The target is a DUF6966 domain-containing protein from Pseudomonadota, possibly a single domain of it. Its binding site spans helices, loops and strands.

Target sequence: MGPKTAELIDVLEELAILLESDGDNHWSRWMRKAKTLLQASDYSGITYLRSAYGGMGSFNDLVLGQSSEGGVFFWKPGYKELNDRLDGLRNKAAQLGAQIQRSQAE

Starting antibody Fv: VH: EVQLVESGGGLVQPGGSLRLSCAASGFAFSFHGMSWVRQAPGKGPEWVANIDKSGGETHYVDSVKGRFTISRDNAKNSLYLQMNSLRAEDTAVYYCARGPRGGPGFAYWGQGTLVTVSS VL: DIQMTQSPSSLSASVGDRVTVTCRASEFISYLLNWYQQKPGKAPKVLIYAADLLESGVPSRFSGSGSGTDFTLTISSLQPEDFATYYCQQYYDDVLTFGQGTKLEIK

The two are predicted to dock like this:
């Protein structure tokens, strides 16, 4: 396991925990599946992870901290900080995924 | 709770036009990409079009390119589908859907609005 | 466009049976496949995403498997409420496509 893959596994764990903290089990399970594939040295996990990015309505467009009650939308307290953390981890995972995929193509 | 309510369906002659609307509530509409998905009687669903959160990027299934236009008005929390040069094969229930195109599919659907194209 | 072919087109089974439905993509789609259940008069409902991840609130008797081009939906012990049509759907390509469906009838 290369150092970039090991770093990506750690980033995916942090990302999954953040997503779960806002109740987004859908994307957290996506990230945990990618992590599991990489832990087993299955690099199809990179193609799988990267497919979450770059499409319309993709993981790139996810915004945390949304809530509703009785059909009335509101933002949870602290949603700006939550999304700042999401942006950081999401971007780091994308960068590492791209780097690993490039190294596999060489 | 997320709600999506379609309107504007009806009976139209071949070559005619209709404009579908979808009113959204219960979420930050301007932060989500949106799609139209249709289902002809007795057939499986068919994705028709999607539009990104800003309205700057759109995609269409080949059979509707040049005839249908997806659009949105984020100030009104509304999604639209302008359907021109309608054909019999466009007859379907049209659903408004929220969900990442590259993600976990369409988790939120409206009730649908029926479009019938017949002489 | 990526064509999705489901098999069988329909089947009948008894309560308690194990049911298997397959879906084949015309080209490689990684794990990027959803399974939907649709009951008459209702919009489709996501059961499984990313080939094998169970959507929240879906009973554990539903499971998915596969990657690449060949995918399977399994219901381990069929219940009366599972009478429905099941669709697979790929989202590897910009143009999203569904399979033609598998109608499951309860004997």
């Amino acid at each position: 396991m290369g150092p970039k893959t090991a770093e990506l596994i750690d980033v995916l764990e942090e990302l999954a925990i953040l997503l779960e903290s806002d109740g987004d089990n859908h994307w957290s399970r996506w990230m945990r599946k990618a992590k599991t594939l990489l832990q087993a040295s299955d690099y199809s996990g990179i193609t799988y992870l990267r497919s979450a990015y770059g499409g319309m309505g993709s993981f790139n467009d996810l915004v945390l901290g949304q809530s509703s009650e009785g059909g009335v939308f509101f933002w949870k307290p602290g949603y700006k900080e939550l999304n700042d953390r999401l942006d950081g981890l999401r971007n780091k995972a994308a960068q590492l995924g791209a780097q690993i995929q490039r190294s596999q193509a060489e | 709770e997320v709600q999506l309510v379609e309107s504007g369906g009806g009976l139209v002659q071949p070559g005619g036009s209709l404009r579908l609307s979808c009113a959204a509530s219960g979420f930050a509409f301007s932060f989500h990409g949106m799609s139209w998905v249709r289902q002809a009687p007795g057939k499986g669903p068919e994705w028709v079009a999607n539009i990104d959160k800003s309205g700057g990027e759109t995609h269409y299934v080949d059979s509707v390119k040049g005839r249908f236009t997806i659009s949105r008005d984020n100030a009104k929390n509304s999604l639209y589908l302008q359907m021109n040069s309608l054909r019999a094969e466009d007859t379907a229930v049209y659903y408004c859907a929220r969900g990442p195109r590259g993600g976990p599919g369409f988790a939120y659907w409206g009730q649908g609005t029926l479009v019938t194209v017949s002489s | 466009d990526i064509q999705m072919t489901q098999s069988p087109s329909s089947l009948s089974a008894s309560v308690g049976d194990r049911v298997t439905v397959t879906c084949r993509a015309s080209e490689f789609i990684s794990y990027l496949l959803n399974w939907y259940q649709q009951k008459p008069g209702k919009a489709p409902k996501v059961l499984i995403y990313a080939a094998d991840l169970l959507e929240s609130g879906v009973p554990s008797r539903f499971s998915g498997s596969g990657s690449g081009t060949d995918f399977t939906l399994t219901i381990s012990s069929l219940q009366p409420e599972d009478f429905a049509t099941y669709y697979c759907q790929q989202y590897y390509d910009d143009v999203l496509t569904f399979g033609q469906g598998t109608k499951l009838e309860i004997k």

The prefixes H: and L: mark the antibody's heavy and light chains, and unprefixed residues belong to the target. Numbering is sequential along each chain. The site includes helical His26, Trp27, Trp30, Lys33 and Tyr48, a loop bearing Met56, and strands carrying Gln66, Phe73 and Trp75. All structures and binding outcomes here are computed, with nothing measured.

## Round 1

Does H:G103S + H:P104N make a better binder than the parent, meaning the best design so far?

No, it is predicted to be far poorer. In the parent, H:Pro104 rests against His26 and Trp27, while H:Gly103 grazes Trp27 and Trp30. The variant cannot be placed reliably, so its contacts are unknown and neither substitution can be singled out.

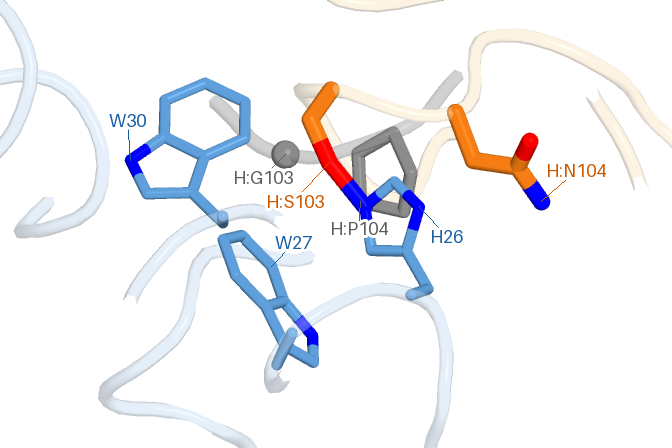
H:G103S + H:P104N near His26, Trp27 and Trp30, with old side chains gray, new ones orange and target residues blue. Only one of the repeated predictions is pictured each time, with dashes for its possible hydrogen bonds; some don't hold up in repeat predictions, and the text doesn't count them.

## Round 2

Is H:H32N + H:P100K + L:Y91H predicted to improve on the parent?

No, it is a predicted step backward. H:His32's hydrogen bond to Gln66 and L:Tyr91's packing against Trp30 both fade to glancing contacts, and H:Lys100 finds no lasting partner. These uncompensated losses may explain the decline.

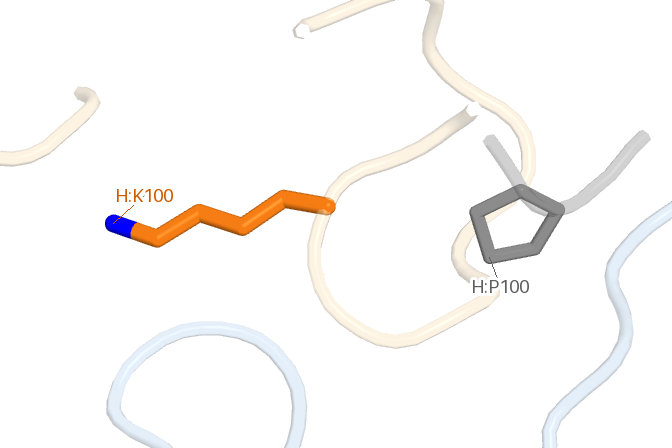
H:P100K, with the parent overlaid on the new pose and no target residue close enough to draw.

## Round 3

Would H:E57K + H:P100Q + H:G102E + L:L32R raise or lower binding?

The prediction is much lower binding, with no dependable pose. In the parent, H:Glu57 lies against Met56, and L:Leu32 against Trp30 and Ser51. Burying a charged arginine in the leucine's place could be costly, though three other changes accompany it.

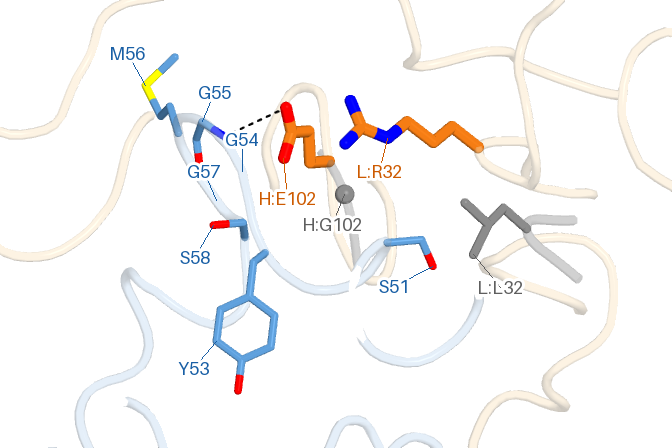
H:G102E + L:L32R beside Ser51 and the stretch from Tyr53 to Ser58.

## Round 4

What should H:N50L + H:P104N + L:Y49H do to binding strength?

It is expected to weaken binding greatly. The original residues meet Met56, His26 and Trp27, with L:Tyr49 hydrogen bonding to the His26 backbone. A shorter histidine might not reach that far, but the variant's placement is too uncertain to tell.

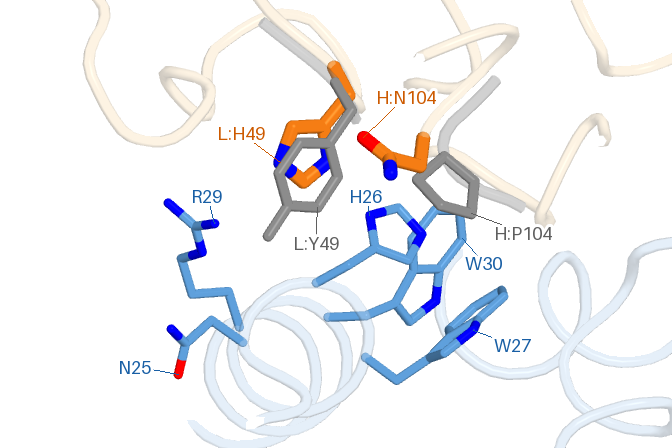
L:Y49H + H:P104N near Asn25, His26, Trp27, Arg29 and Trp30.

## Round 5

True or false: H:G103R + L:Y31V + L:D52N + L:L53P binds about as well as the parent?

False; predicted binding is far worse, and no convincing complex emerges. L:Tyr31, L:Asp52 and L:Leu53 all meet Lys33 in the parent. Neutral asparagine cannot keep the aspartate's salt bridge, and valine and proline plausibly disrupt the surrounding packing.

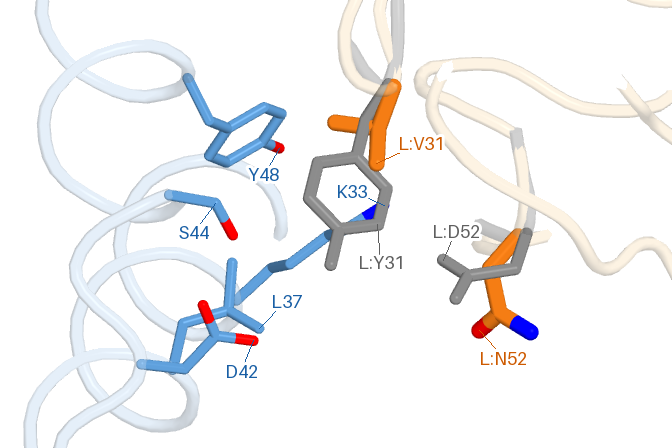
L:Y31V + L:D52N overlaid on the parent's pose near Lys33, Leu37 and Tyr48.

## Round 6

Does H:G26Y + H:D52V + H:P100K hurt binding?

Yes, modelled binding suffers. H:Tyr26 gains packing against Gly71, but positions H:52 and H:57 both let go of Met56, and H:Lys100 only brushes His26. The loss around the hydrophobic methionine may outweigh the gain.

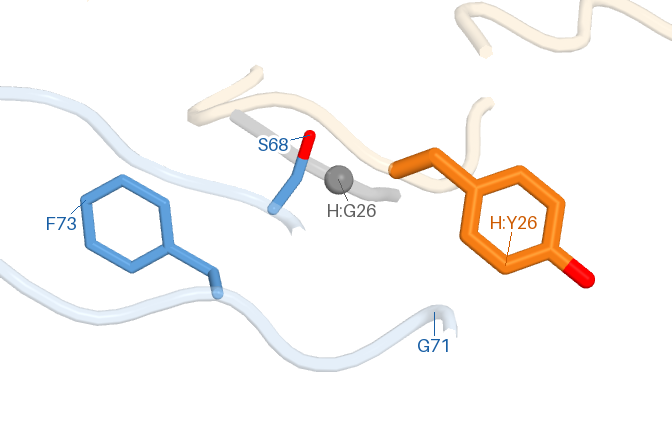
H:G26Y beside Ser68, Gly71 and Phe73.

## Round 7

Is the H:A28N + H:R101M + L:D52W version a better binder?

No, it is computed to be much poorer. Tryptophan cannot reproduce L:Asp52's salt bridge to Lys33, and polar asparagine may suit Phe73 and Trp75 less well than H:Ala28 does. Without a trustworthy pose, both explanations remain tentative.

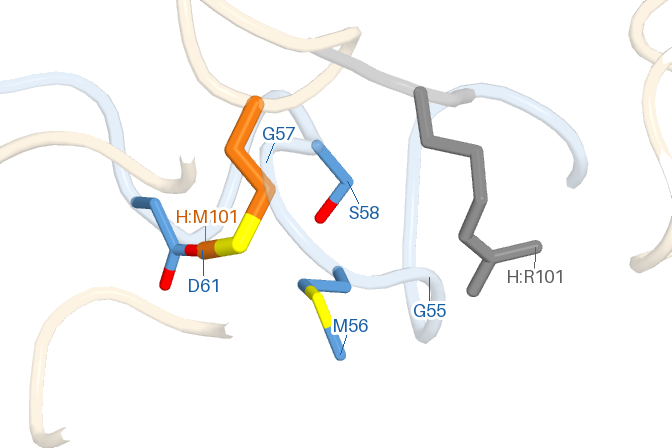
H:R101M overlaid on the parent's pose near Met56, Gly57 and Asp61.

## Round 8

Would H:A28L + H:G99A + L:S30I be an improvement?

No, a large setback is predicted, with no settled binding position. All three side chains grow. H:Ala28 already sits against Phe73 and Trp75, and L:Ser30 skims Thr47 and Tyr48, so crowding is one possible cause.

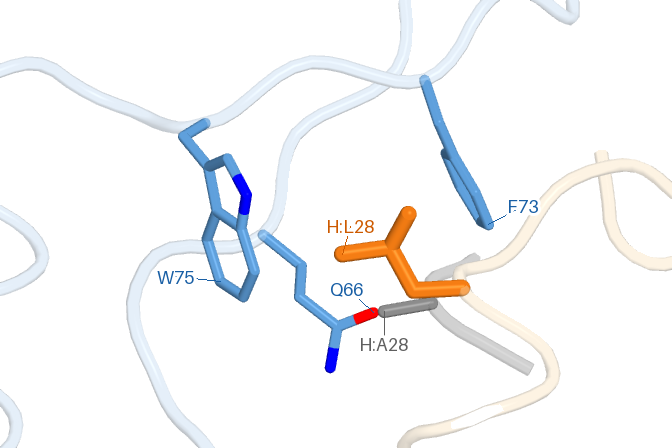
H:A28L beside Gln66, Phe73 and Trp75.

## Round 9

Which way would H:N50P + H:D52S + H:T58G + H:R101Q move binding?

Predicted binding falls sharply. H:Pro50 and H:Ser52 keep contact with Met56, and H:Gln101 settles against Gly57, although H:Glu57 loses its Met56 packing. These modest changes hardly explain so large a drop; proline may strain the antibody's backbone.

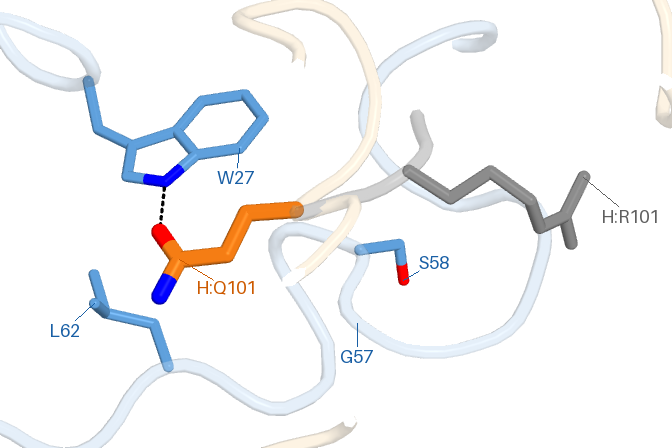
H:R101Q near Trp27, Gly57, Ser58 and Leu62, with the parent overlaid on the new pose.

## Round 10

What, if anything, would H:G33T + H:P100S do to binding?

It is predicted to strengthen binding, and this variant becomes the parent. H:Thr33 packs against Met56, where glycine offered no side chain. Position H:100 shifts from grazing the Met56 loop to grazing His26.

The light chain also resettles, gaining hydrogen bonds from L:Ser30 to Ser51 and L:Asp52 to Tyr48 while giving up some Lys33 contacts. Better enclosure of Met56 may help, but the two substitutions share the credit.

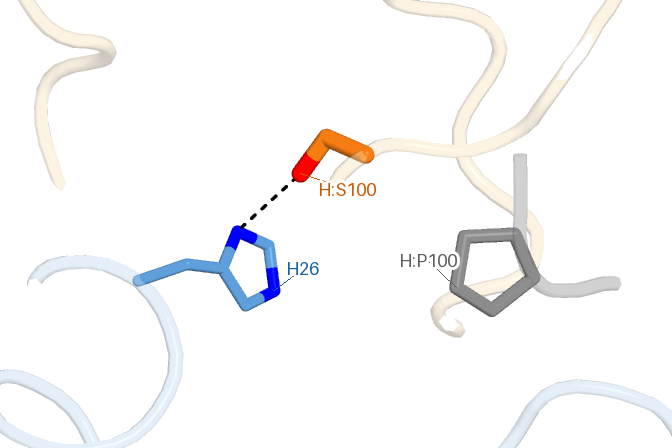
H:P100S near His26, with the previous parent overlaid on the new pose.

## Round 11

Is it true that H:I51F + H:H59M + L:S56Q leaves binding about equal?

No, computed binding is far worse. L:Gln56 gains a hydrogen bond to Asn25, but H:Asp52 now lies near Asp61, where like charges probably repel. L:Asp52 and L:Leu53 also lose contacts with Tyr48, as H:Glu57 does with Met56.

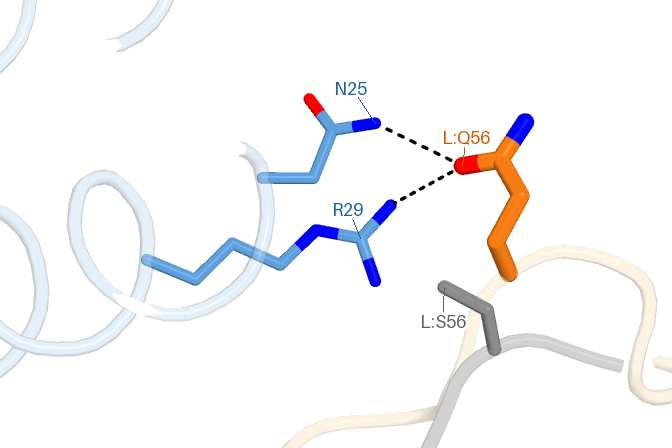
L:S56Q beside Asn25 and Arg29.

## Round 12

Would binding suffer with H:A28G + H:G103S + L:D93S?

No, the set is predicted to help, and it is carried forward. Where glycine made only faint contact, H:Ser103 packs against His26 and Trp27 and hydrogen bonds to His26. H:Gly28 gives up packing on Gln66 and Phe73, but the nearby H:Gly26 backbone gains a bond to Ser68. Position L:93 stays out of contact.

The small polar serine plausibly contributes, although it also appeared in round 1's losing pair.

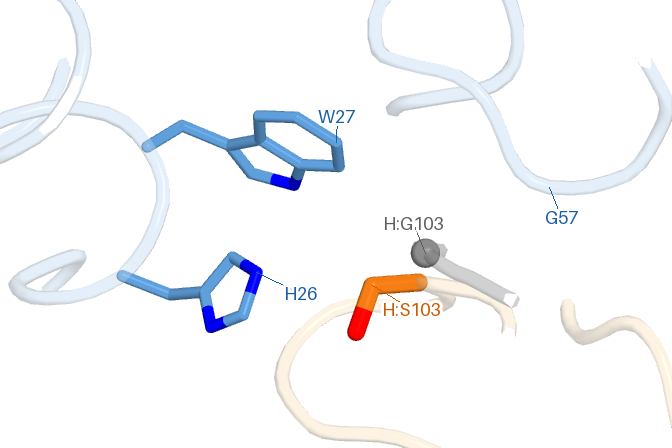
H:G103S beside His26, Trp27 and Gly57.

## Round 13

Does H:H32D + H:P104N give a better binder than the parent?

No, the prediction is a far poorer one. H:His32 brushed Gln66 and H:Pro104 lay against Gly57, whereas neither replacement holds a target contact. Hydrogen bonds from H:Lys53 to the Asp61 backbone and H:Ser103 to His26 also disappear. A new bond from H:Thr33 to the Gly57 backbone apparently cannot compensate.

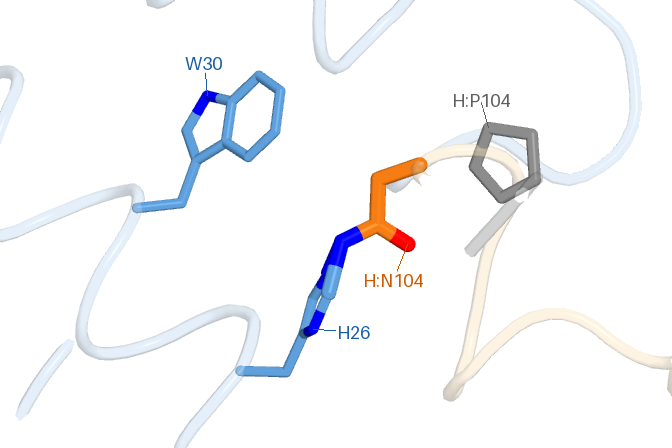
H:P104N near His26 and Trp30, with the parent overlaid on the new pose.

## Round 14

Is H:P104N + H:G105N + L:I29V + L:Y91T expected to improve binding?

Yes, it is a predicted improvement and becomes the parent. H:Asn104 trades proline's Gly57 packing for a hydrogen bond to the Met56 backbone, and H:Thr33 gains one to Asp61. H:Asn105 grazes His26, neither new light-chain residue holds a contact, and H:Ser103 loses its His26 bond.

H:P104N accompanied losses in rounds 1, 4 and 13. Here its companions may reshape the loop so that its amide finds a partner.

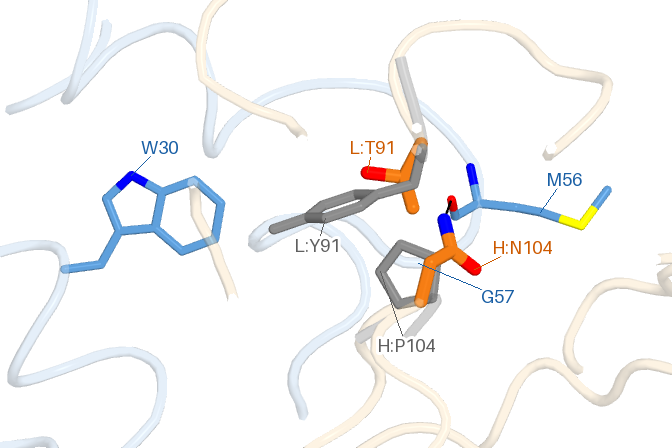
H:P104N + L:Y91T near Trp30, Met56 and Gly57.

## Round 15

Should H:T58I + H:S103I raise or lower binding?

It is expected to lower it. H:Ile103 packs against His26 and Trp27 just as serine did, while H:Ile58 loses a faint Met56 contact. Bonds to the Gly71 and Asn25 backbones give way to others involving His26 and Asp22. This mixed exchange offers no clear explanation.

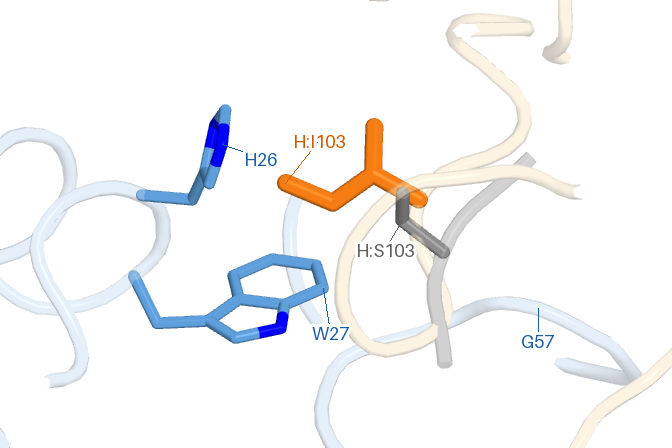
H:S103I beside His26, Trp27 and Gly57.

## Round 16

How would H:T33W + H:H59L + L:Y31N affect binding strength?

Modelled binding weakens greatly. H:Trp33 spreads over Met56, Gly57 and Asp61 but lacks threonine's hydrogen bond, and H:Leu59 loses histidine's Met56 packing. L:Asn31 keeps Tyr48 and exchanges Thr47 packing for a bond to Ser51. The bulky tryptophan may disturb the fit around Met56.

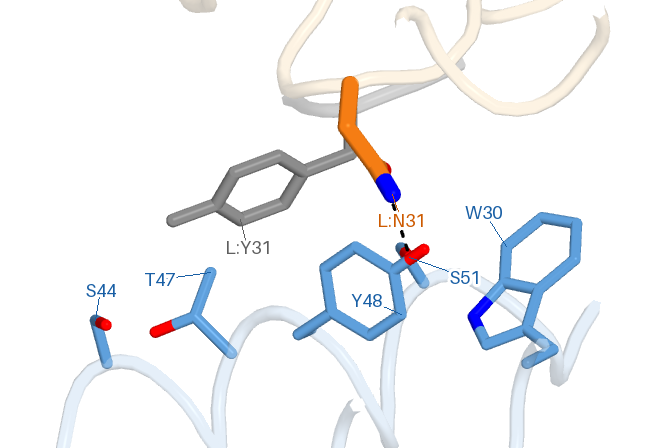
L:Y31N near Trp30, Ser44, Thr47, Tyr48 and Ser51.

## Round 17

True or false: H:N50Q + H:D52Y + H:S100P + L:L32V and the parent bind about equally?

True, they are predicted to be on par, so the parent stays. H:Gln50 and H:Tyr52 preserve packing against Met56, as H:Pro100 does against His26. The shorter L:Val32 keeps Ser51 but loses Trp30. Retaining most of the packing may explain the tie, though opposing effects could also cancel.

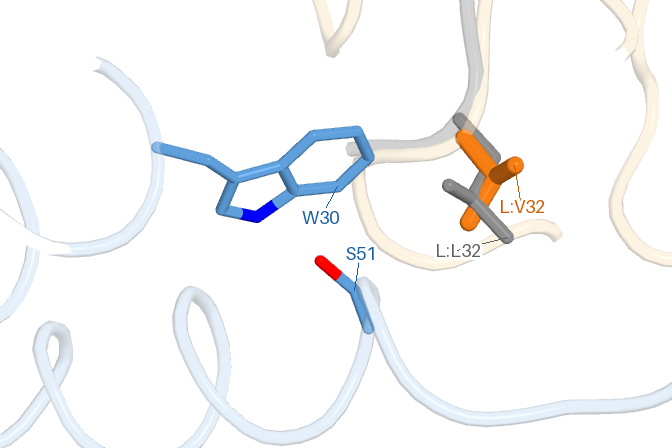
L:L32V beside Trp30 and Ser51.

## Round 18

Does H:T33W + H:S100P + L:S30L harm binding?

Yes, predicted binding suffers badly. H:Trp33 keeps a hydrogen bond to Asp61, H:Pro100 still meets His26, and L:Leu30 adds packing against Thr47 and Tyr48. However, H:Asp52 and H:Glu57 lose Met56, and H:Arg101 loses its His26 packing. As in round 16, tryptophan may displace other residues around Met56, though it is never tested alone.

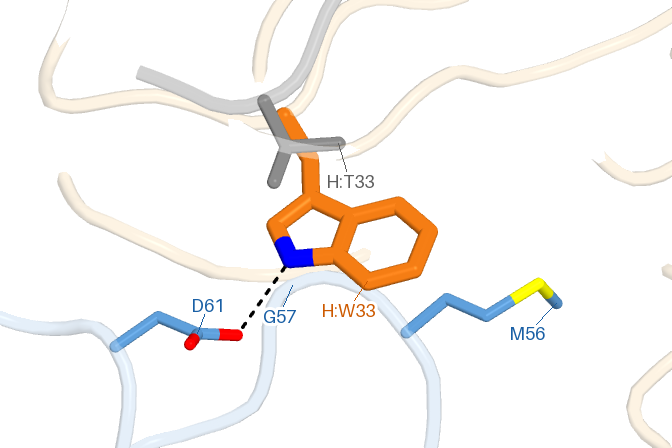
H:T33W beside Met56, Gly57 and Asp61.

## What the predictions favor

The best design comes from round 14 and is predicted to bind far better than the start. It carries H:A28G + H:G33T + H:P100S + H:G103S + H:P104N + H:G105N + L:I29V + L:Y91T + L:D93S.

Final sequence: VH: EVQLVESGGGLVQPGGSLRLSCAASGFGFSFHTMSWVRQAPGKGPEWVANIDKSGGETHYVDSVKGRFTISRDNAKNSLYLQMNSLRAEDTAVYYCARGSRGSNNFAYWGQGTLVTVSS VL: DIQMTQSPSSLSASVGDRVTVTCRASEFVSYLLNWYQQKPGKAPKVLIYAADLLESGVPSRFSGSGSGTDFTLTISSLQPEDFATYYCQQTYSDVLTFGQGTKLEIK

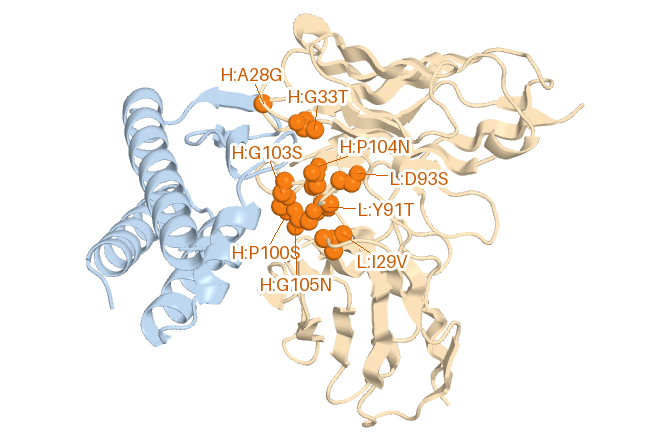
The final complex, with the target pale blue, the binder pale orange and side chains that differ from the start as orange spheres.

The predictions favor surrounding Met56 with H:Thr33, H:Asn50, H:Asp52, H:Glu57 and H:His59, while H:Asn104 bonds to its backbone. A compact hydrogen-bonding residue suits H:33, whereas H:50 and H:52 appear to tolerate glutamine and tyrosine when packing survives.

At His26 and Trp27, the favored arrangement has small serines at H:100 and H:103, with H:Arg101 forming salt bridges to Asp22 and Asp24. Aromatic and aliphatic side chains at L:31, L:32, L:49, L:50 and L:53 cover the Trp30 and Tyr48 face, and acidic L:Asp52 pairs with Lys33. By the strands, H:Phe31 meets Val63 and Trp75, and H:28 stays small.

Because substitutions always come in groups, individual preferences remain inferences. The predictions argue against tryptophan at H:33, lysine at H:100, larger residues at H:28 or H:103, removing the charge at L:52, and pushing an acidic side chain toward Asp61.